The target is the PH domain of human Pleckstrin homology domain-containing family N member 1.

Target sequence: VVHYAKVQLRFQHSQDVSDCYLELFPAHLYFQAHGSEGLTFQGLLPLTELSVCPLEGSREHAFQITGPLPAPLLVLCPSRAELDRWLYHLEKQTALL

Starting nanobody, numbered sequentially along the chain: EVQLVESGGGLVQPGRSLTLSCAASGFTVSDWEMGWYRQAPGKQRELVAAIEGYIIAIADSVKGRFTISRDNAKNSIYLQMNSLRPEDTALYYCAAYDFNVLRRYWGQGTQVTVSS

Co-folded model of the target and the binder:
Amino acid sequence: VVHYAKVQLRFQHSQDVSDCYLELFPAHLYFQAHGSEGLTFQGLLPLTELSVCPLEGSREHAFQITGPLPAPLLVLCPSRAELDRWLYHLEKQTALL
Amino acid sequence: EVQLVESGGGLVQPGRSLTLSCAASGFTVSDWEMGWYRQAPGKQRELVAAIEGYIIAIADSVKGRFTISRDNAKNSIYLQMNSLRPEDTALYYCAAYDFNVLRRYWGQGTQVTVSS
Repeated sequence: VVHYAKVQLRFQHSQDVSDCYLELFPAHLYFQAHGSEGLTFQGLLPLTELSVCPLEGSREHAFQITGPLPAPLLVLCPSRAELDRWLYHLEKQTALL
Repeated sequence: EVQLVESGGGLVQPGRSLTLSCAASGFTVSDWEMGWYRQAPGKQRELVAAIEGYIIAIADSVKGRFTISRDNAKNSIYLQMNSLRPEDTALYYCAAYDFNVLRRYWGQGTQVTVSS
């Protein structure tokens, strides 16, 4: 794995957030998150199909993932330092493809 | 017109497998949230699995046994059901959610019965 960290994920159609480890592989972004009501969410997202955008003007340290998803996925990092590490690694891995 | 047509249900013994299919028309399955729900007699309809883009949701009660997939070329989704148990007996519905009008559409359902 290229990078991994504990983050909170928010799906646009839900106000709930899910704690999980977000894992960056050379060509994919992976997560498994336990949601409410007995559901597990899994994503194996190809980096070539994603767009990553920092969330400016927010008090939260977050970025959005968009791409072939009907709705954007919000990633909430625990700190500005962790947000910066994610943006660096994602940009670097995407450029290598 | 949005249409969802399920198939593949039947009567099977415990421990066996079935594959459910849902053929969609009137929209492109990759643009919507697609899912499988089930309802046993006297119980509430519950989500079994859903797929939206590269993200899936799976009910903990079937995790490790059931797998949802999507075939964009056939405009269809599938539910592979392995290690079936009697408690999986239900009417299984294909569902599609249109994010533009915030409406869920339902198929007619296909019966799965797991019994000795």

All structures and outcomes here are computed predictions about the interface, not measurements.

## Mutant 1: Y54M/A59F

Y54M/A59F, both in the binder's CDR2, is disfavored by the calculation relative to the starting design, our first reference. Tyr54 lies against target Leu45, Pro46, Glu49 and Pro68, hydrogen-bonds to Glu49 and pairs its backbone with Leu44. Methionine keeps only the Leu45 and Pro46 contacts. Phe59 adds packing against target Gly38 and Leu39, but binder Asp60 loses Leu39, and the exchange apparently does not pay.

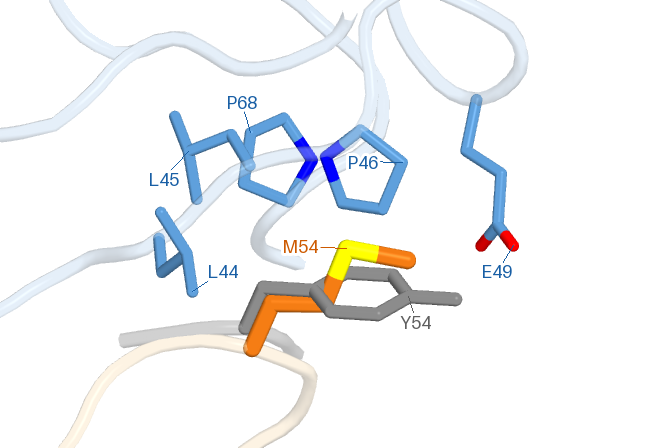
Y54M beside target Leu44, Leu45, Pro46, Glu49 and Pro68, with the old side chain gray, the new one orange and target residues blue. Dashes in these pictures mark polar contacts in a single prediction; the discussion ignores those that don't recur across predictions.

## Mutant 2: G53A/F99Y

G53A/F99Y leaves the modelled interaction essentially unchanged, and the reference stays. Binder position 53 only grazes the target loop around Pro68, with or without a methyl group. In CDR3, Phe99 rests on target His13 and Pro70, whereas Tyr99 just brushes Pro70, and binder Ile55 loses target Phe11. These thinner contacts do not explain the even result.

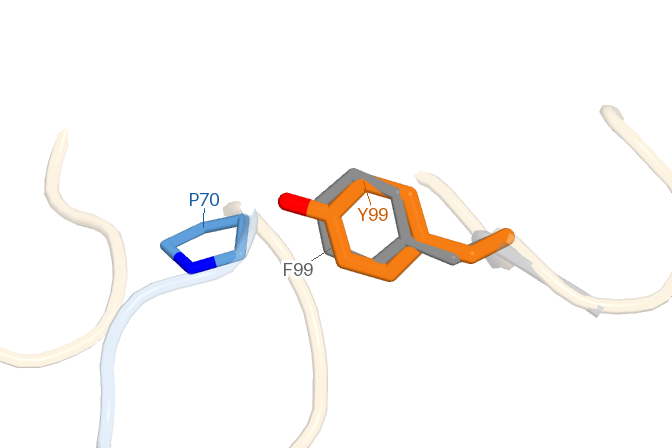
F99Y near target Pro70, with the old binder laid onto the new pose.

## Mutant 3: Y54N/I56V

Y54N/I56V brings a large predicted loss. Asn54 holds none of the tyrosine's contacts steadily. Ile56 packs and pairs backbones with target strand residue Gln42, but Val56 merely skims target Gln93 and Leu96, outside the original site. Binder Ile55 also leaves target Phe11. CDR2 seems to have slipped from its place, though neither replacement can be blamed alone.

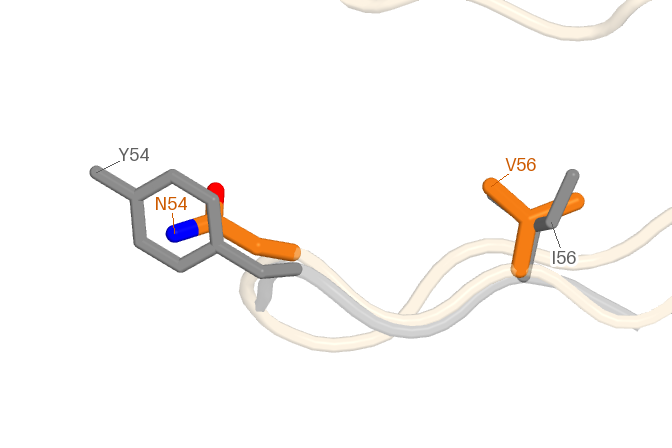
Y54N/I56V with the old binder laid onto the new pose and no target residue close enough to draw.

## Mutant 4: Y54S/I55T

With Y54S/I55T the modelled interaction gets much weaker, and the binder cannot be placed reliably. In the reference, Ile55 sits against a hydrophobic cluster of target Phe11, Phe31 and Leu69. Threonine keeps the branching but is smaller and polar, while serine removes the neighboring ring. Together they probably strip away too much nonpolar surface.

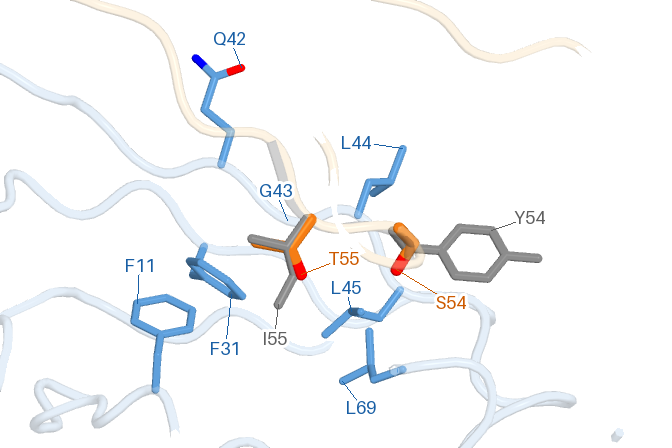
Y54S/I55T laid onto the reference pose, near target Phe11, Phe31, Leu45 and Leu69.

## Mutant 5: Y54M/I55R

The calculation strongly disfavors Y54M/I55R. Again no dependable binding geometry emerges, so the explanation is an inference: arginine would push a long, charged side chain into the target's hydrophobic cluster, while methionine gives up the tyrosine's hydrogen bond to target Glu49.

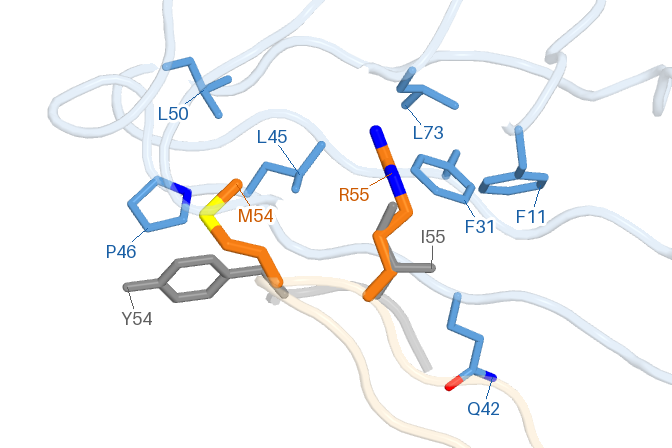
Y54M/I55R laid onto the reference pose, near target Phe11, Phe31, Leu45 and Pro46.

## Mutant 6: E33H/A59R

E33H/A59R gives a predicted gain and becomes the reference. In CDR1, Glu33 has no stable partner, whereas His33 packs against target His13. Ala59 scarcely reaches the target's Gly38 and Leu39, but Arg59 lies along Leu39 and hydrogen-bonds to the backbone of target Glu37. That edge plausibly suits an aliphatic stem ending in hydrogen-bond donors. Either replacement, or both, may contribute.

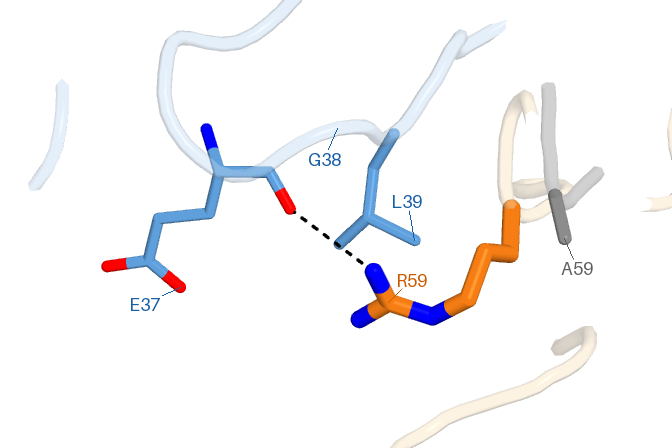
A59R beside target Glu37, Gly38 and Leu39.

## Mutant 7: Y54R/I58A

Y54R/I58A comes out about level in the calculation and is not kept. Arg54 preserves packing with target Leu45, Pro46 and Pro68, forms a salt bridge to Glu49 and adds a backbone hydrogen bond to Pro68, so it appears to cover both of tyrosine's roles. Ala58 retains the backbone bond to target Thr40, suggesting that isoleucine's bulk is dispensable. Elsewhere, binder Glu52 gains target Leu69 and binder Arg59 loses target Leu39.

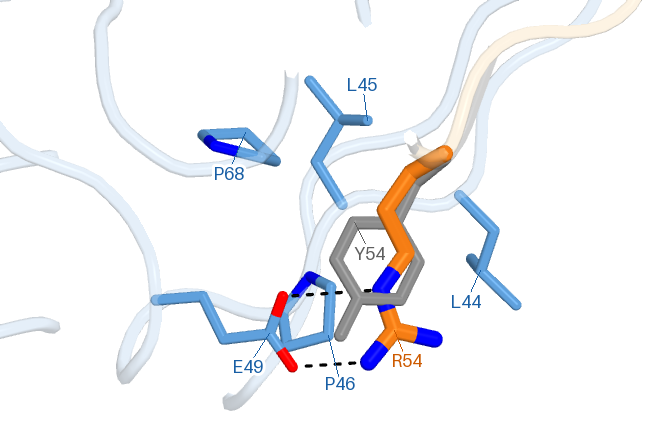
Y54R among target Leu44, Leu45, Pro46, Glu49 and Pro68.

## Mutant 8: H33A/Y54M

For H33A/Y54M, the predicted loss is large. Ala33 gives up the histidine's contact with target His13. Met54 still touches target Leu45, Pro46 and Glu49, but lacks the Pro68 contact and the Glu49 hydrogen bond. Two separate patches are eroded at once, and their shares cannot be separated.

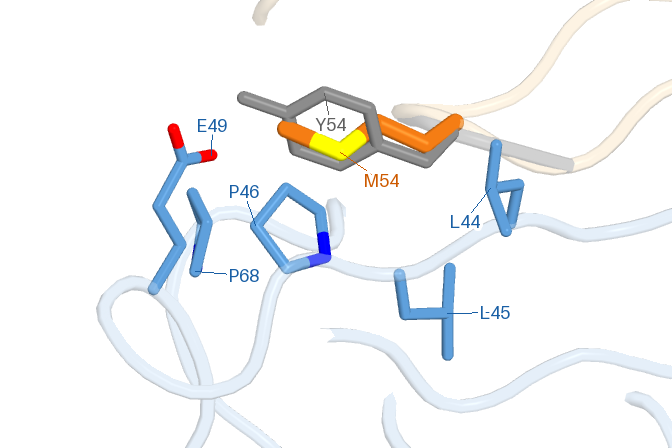
Y54M against target Leu44, Leu45, Pro46, Glu49 and Pro68.

## Mutant 9: E52F/I58W

E52F/I58W weakens the modelled interaction. Locally, both rings add packing: Phe52 reaches target Leu69 as well as Pro70, and Trp58 covers target Gln32, Thr40 and Gln42 with its backbone bond intact. However, binder His33 and Phe99 both lose target His13, and binder Lys63 loses Thr40. The extra bulk may be accommodated at the expense of more useful contacts.

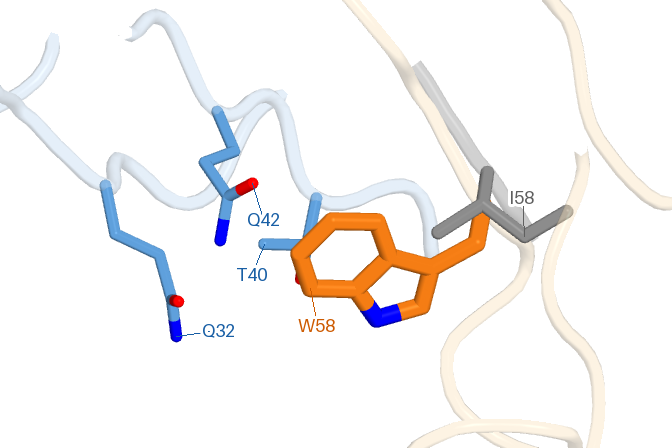
I58W beside target Gln32, Thr40 and Gln42.

## Mutant 10: A57Q/F99Y

A57Q/F99Y is favored by the calculation, and both replacements join the reference. Gln57 rests on target Phe41 as alanine does, and Tyr99 meets the same target residues as phenylalanine now does: Gln12, His13, Pro70 and Ala71. The unchanged partners leave the gain unexplained. F99Y also appears in the neutral mutant 2, but the different background prevents assigning the credit to Gln57.

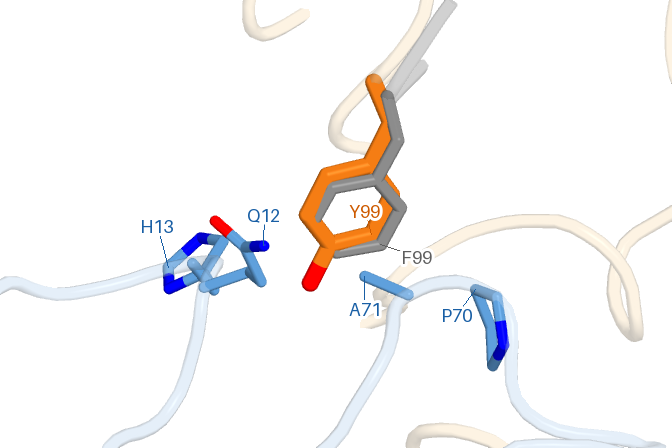
F99Y among target Gln12, His13, Pro70 and Ala71.

## Mutant 11: H33L/Q57L

H33L/Q57L produces a steep predicted loss. Leu57 keeps target Phe41 and adds Leu39, but Leu33 fails to hold target His13. Binder Tyr99 also loses target Gln12 and Ala71, and binder Ile55 loses target Phe11. As in mutant 8, removing His33 accompanies a large setback, hinting that it helps seat this side of the interface.

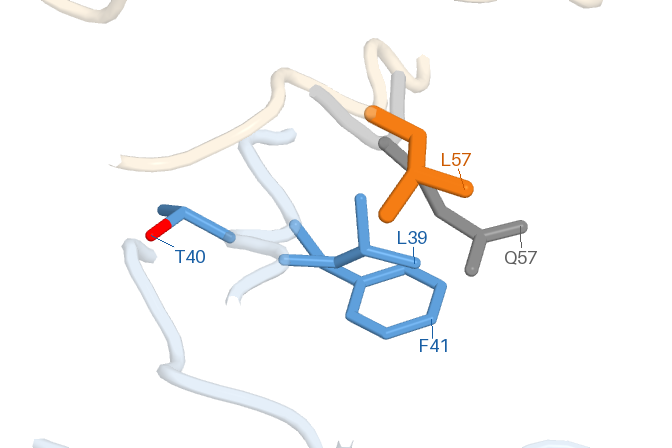
Q57L beside target Leu39, Thr40 and Phe41.

## Mutant 12: R59M/R104I

R59M/R104I is heavily disfavored, and the calculation settles on no trustworthy pose. In the reference, Arg59 hydrogen-bonds to the backbone of target Glu37, and CDR3's Arg104 to target His13. Neither new side chain can donate such a bond, so the binder probably loses two polar anchors together.

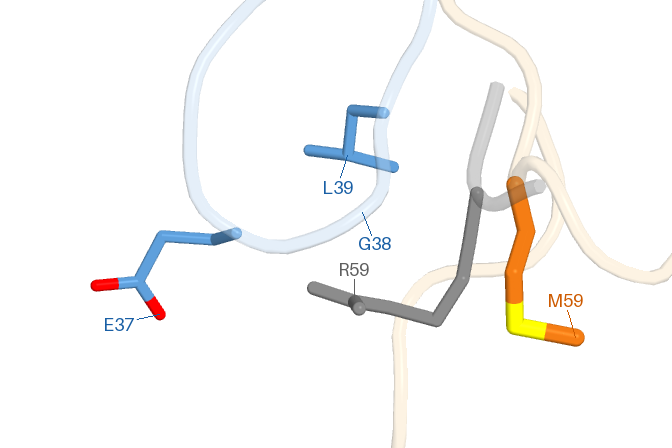
R59M near target Glu37, Gly38 and Leu39.

## Mutant 13: I58N/L102E

With I58N/L102E the modelled interaction gets stronger, and the pair is carried forward. Asn58 makes the same backbone bond to target Thr40 as isoleucine, and CDR3 position 102 has no persistent target contact before or after. Polar side chains may simply suit these positions better, but the contacts themselves offer no explanation.

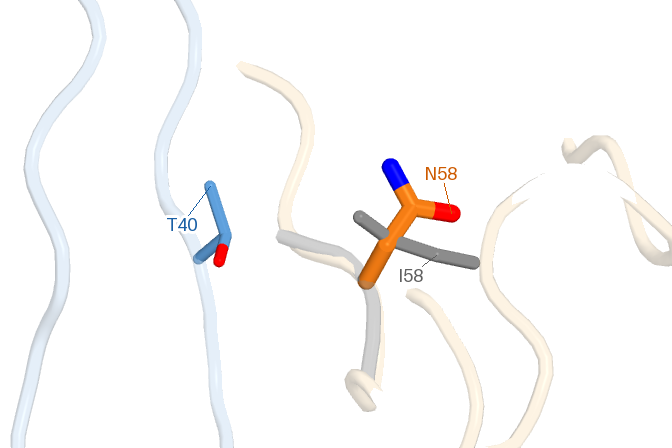
I58N next to target Thr40.

## Mutant 14: Y54F/I55L

Y54F/I55L leads to a large predicted loss, conservative though it looks. Phe54 keeps the ring's packing partners but has no hydroxyl to bond with target Glu49. Leu55 retains target Phe11 and Phe31 but misses Leu69. The hydroxyl, isoleucine's particular shape, or both seem to matter beyond plain hydrophobicity.

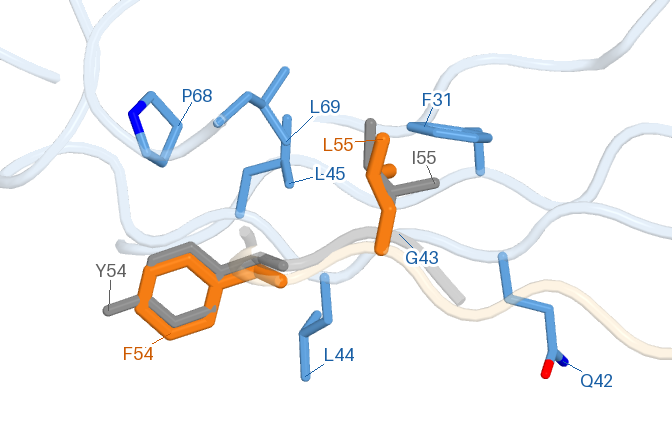
Y54F/I55L near target Phe31, Leu45, Pro68 and Leu69.

## Mutant 15: N58Y/R59A

N58Y/R59A makes the modelled interaction far weaker. Tyr58 keeps the backbone bond to target Thr40 and gains nothing with its ring. Ala59 loses the bond to target Glu37 and only brushes Gly38 and Leu39. Removing arginine is the likelier cause, consistent with mutants 6 and 12, although it is never tested alone.

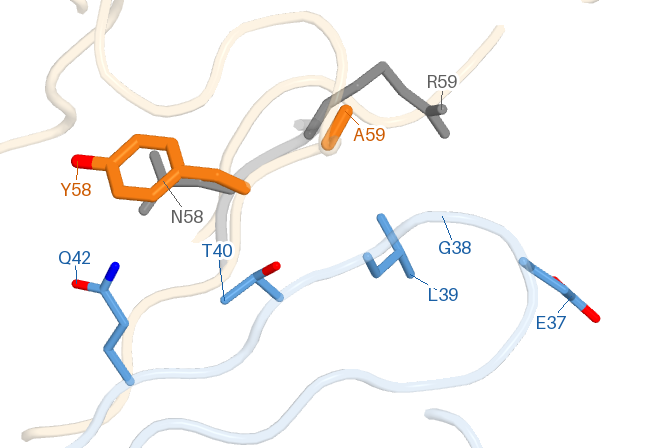
N58Y/R59A along target Glu37, Gly38, Leu39, Thr40 and Gln42.

## Mutant 16: W32Q/I55E

W32Q/I55E is sharply disfavored by the calculation. CDR1's Trp32 only grazes target Pro70, and Gln32 finds no steady partner. Glu55 stays against target Phe31 and Leu69 but loses Phe11, and a carboxylate in that nonpolar setting is probably costly. The binder also shifts: its His33 and Tyr97 leave target His13, and its Tyr99 leaves target Gln12.

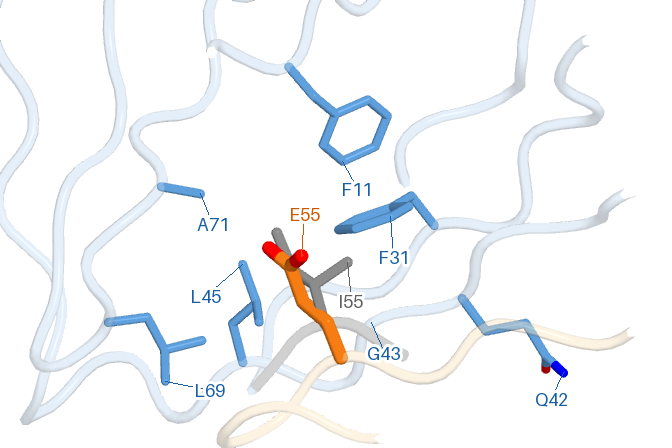
I55E among target Phe11, Phe31, Leu45 and Leu69.

## What the predictions favor

The best design is mutant 13, which carries E33H/A57Q/I58N/A59R/F99Y/L102E. The calculation strongly favors it over the start and models its interface with confidence.

Final sequence: EVQLVESGGGLVQPGRSLTLSCAASGFTVSDWHMGWYRQAPGKQRELVAAIEGYIIQNRDSVKGRFTISRDNAKNSIYLQMNSLRPEDTALYYCAAYDYNVERRYWGQGTQVTVSS

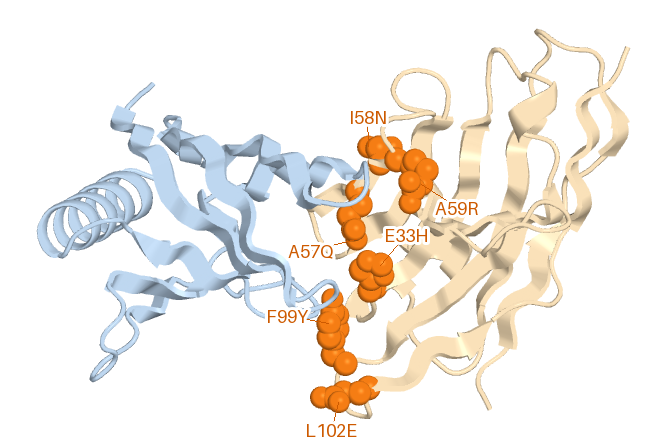
The final complex, with the target pale blue, the binder pale orange and side chains that differ from the start as orange spheres.

The predictions favor a binder whose CDR2 runs along a target strand, with backbone hydrogen bonds from binder positions 56, 58 and 60 to target Gln42, Thr40 and Gly38. Position 55 does best with isoleucine against target Phe11, Phe31 and Leu69. Position 54 calls for a large side chain that packs over target Leu45, Pro46 and Pro68 while bonding to Glu49: tyrosine, or possibly arginine.

Around this core, the favored binder has Arg59 reaching the backbone of target Glu37, Gln57 on target Phe41 and a modest side chain such as asparagine at 58. Its His33, Tyr97, Tyr99 and Arg104 gather around target His13.

Because replacements come in pairs, these individual preferences remain inferences. The predictions argue against small or purely nonpolar residues at 54, polar or charged ones at 55, removing His33 or the interface arginines, and adding bulk that gains local packing while pulling the binder off target His13.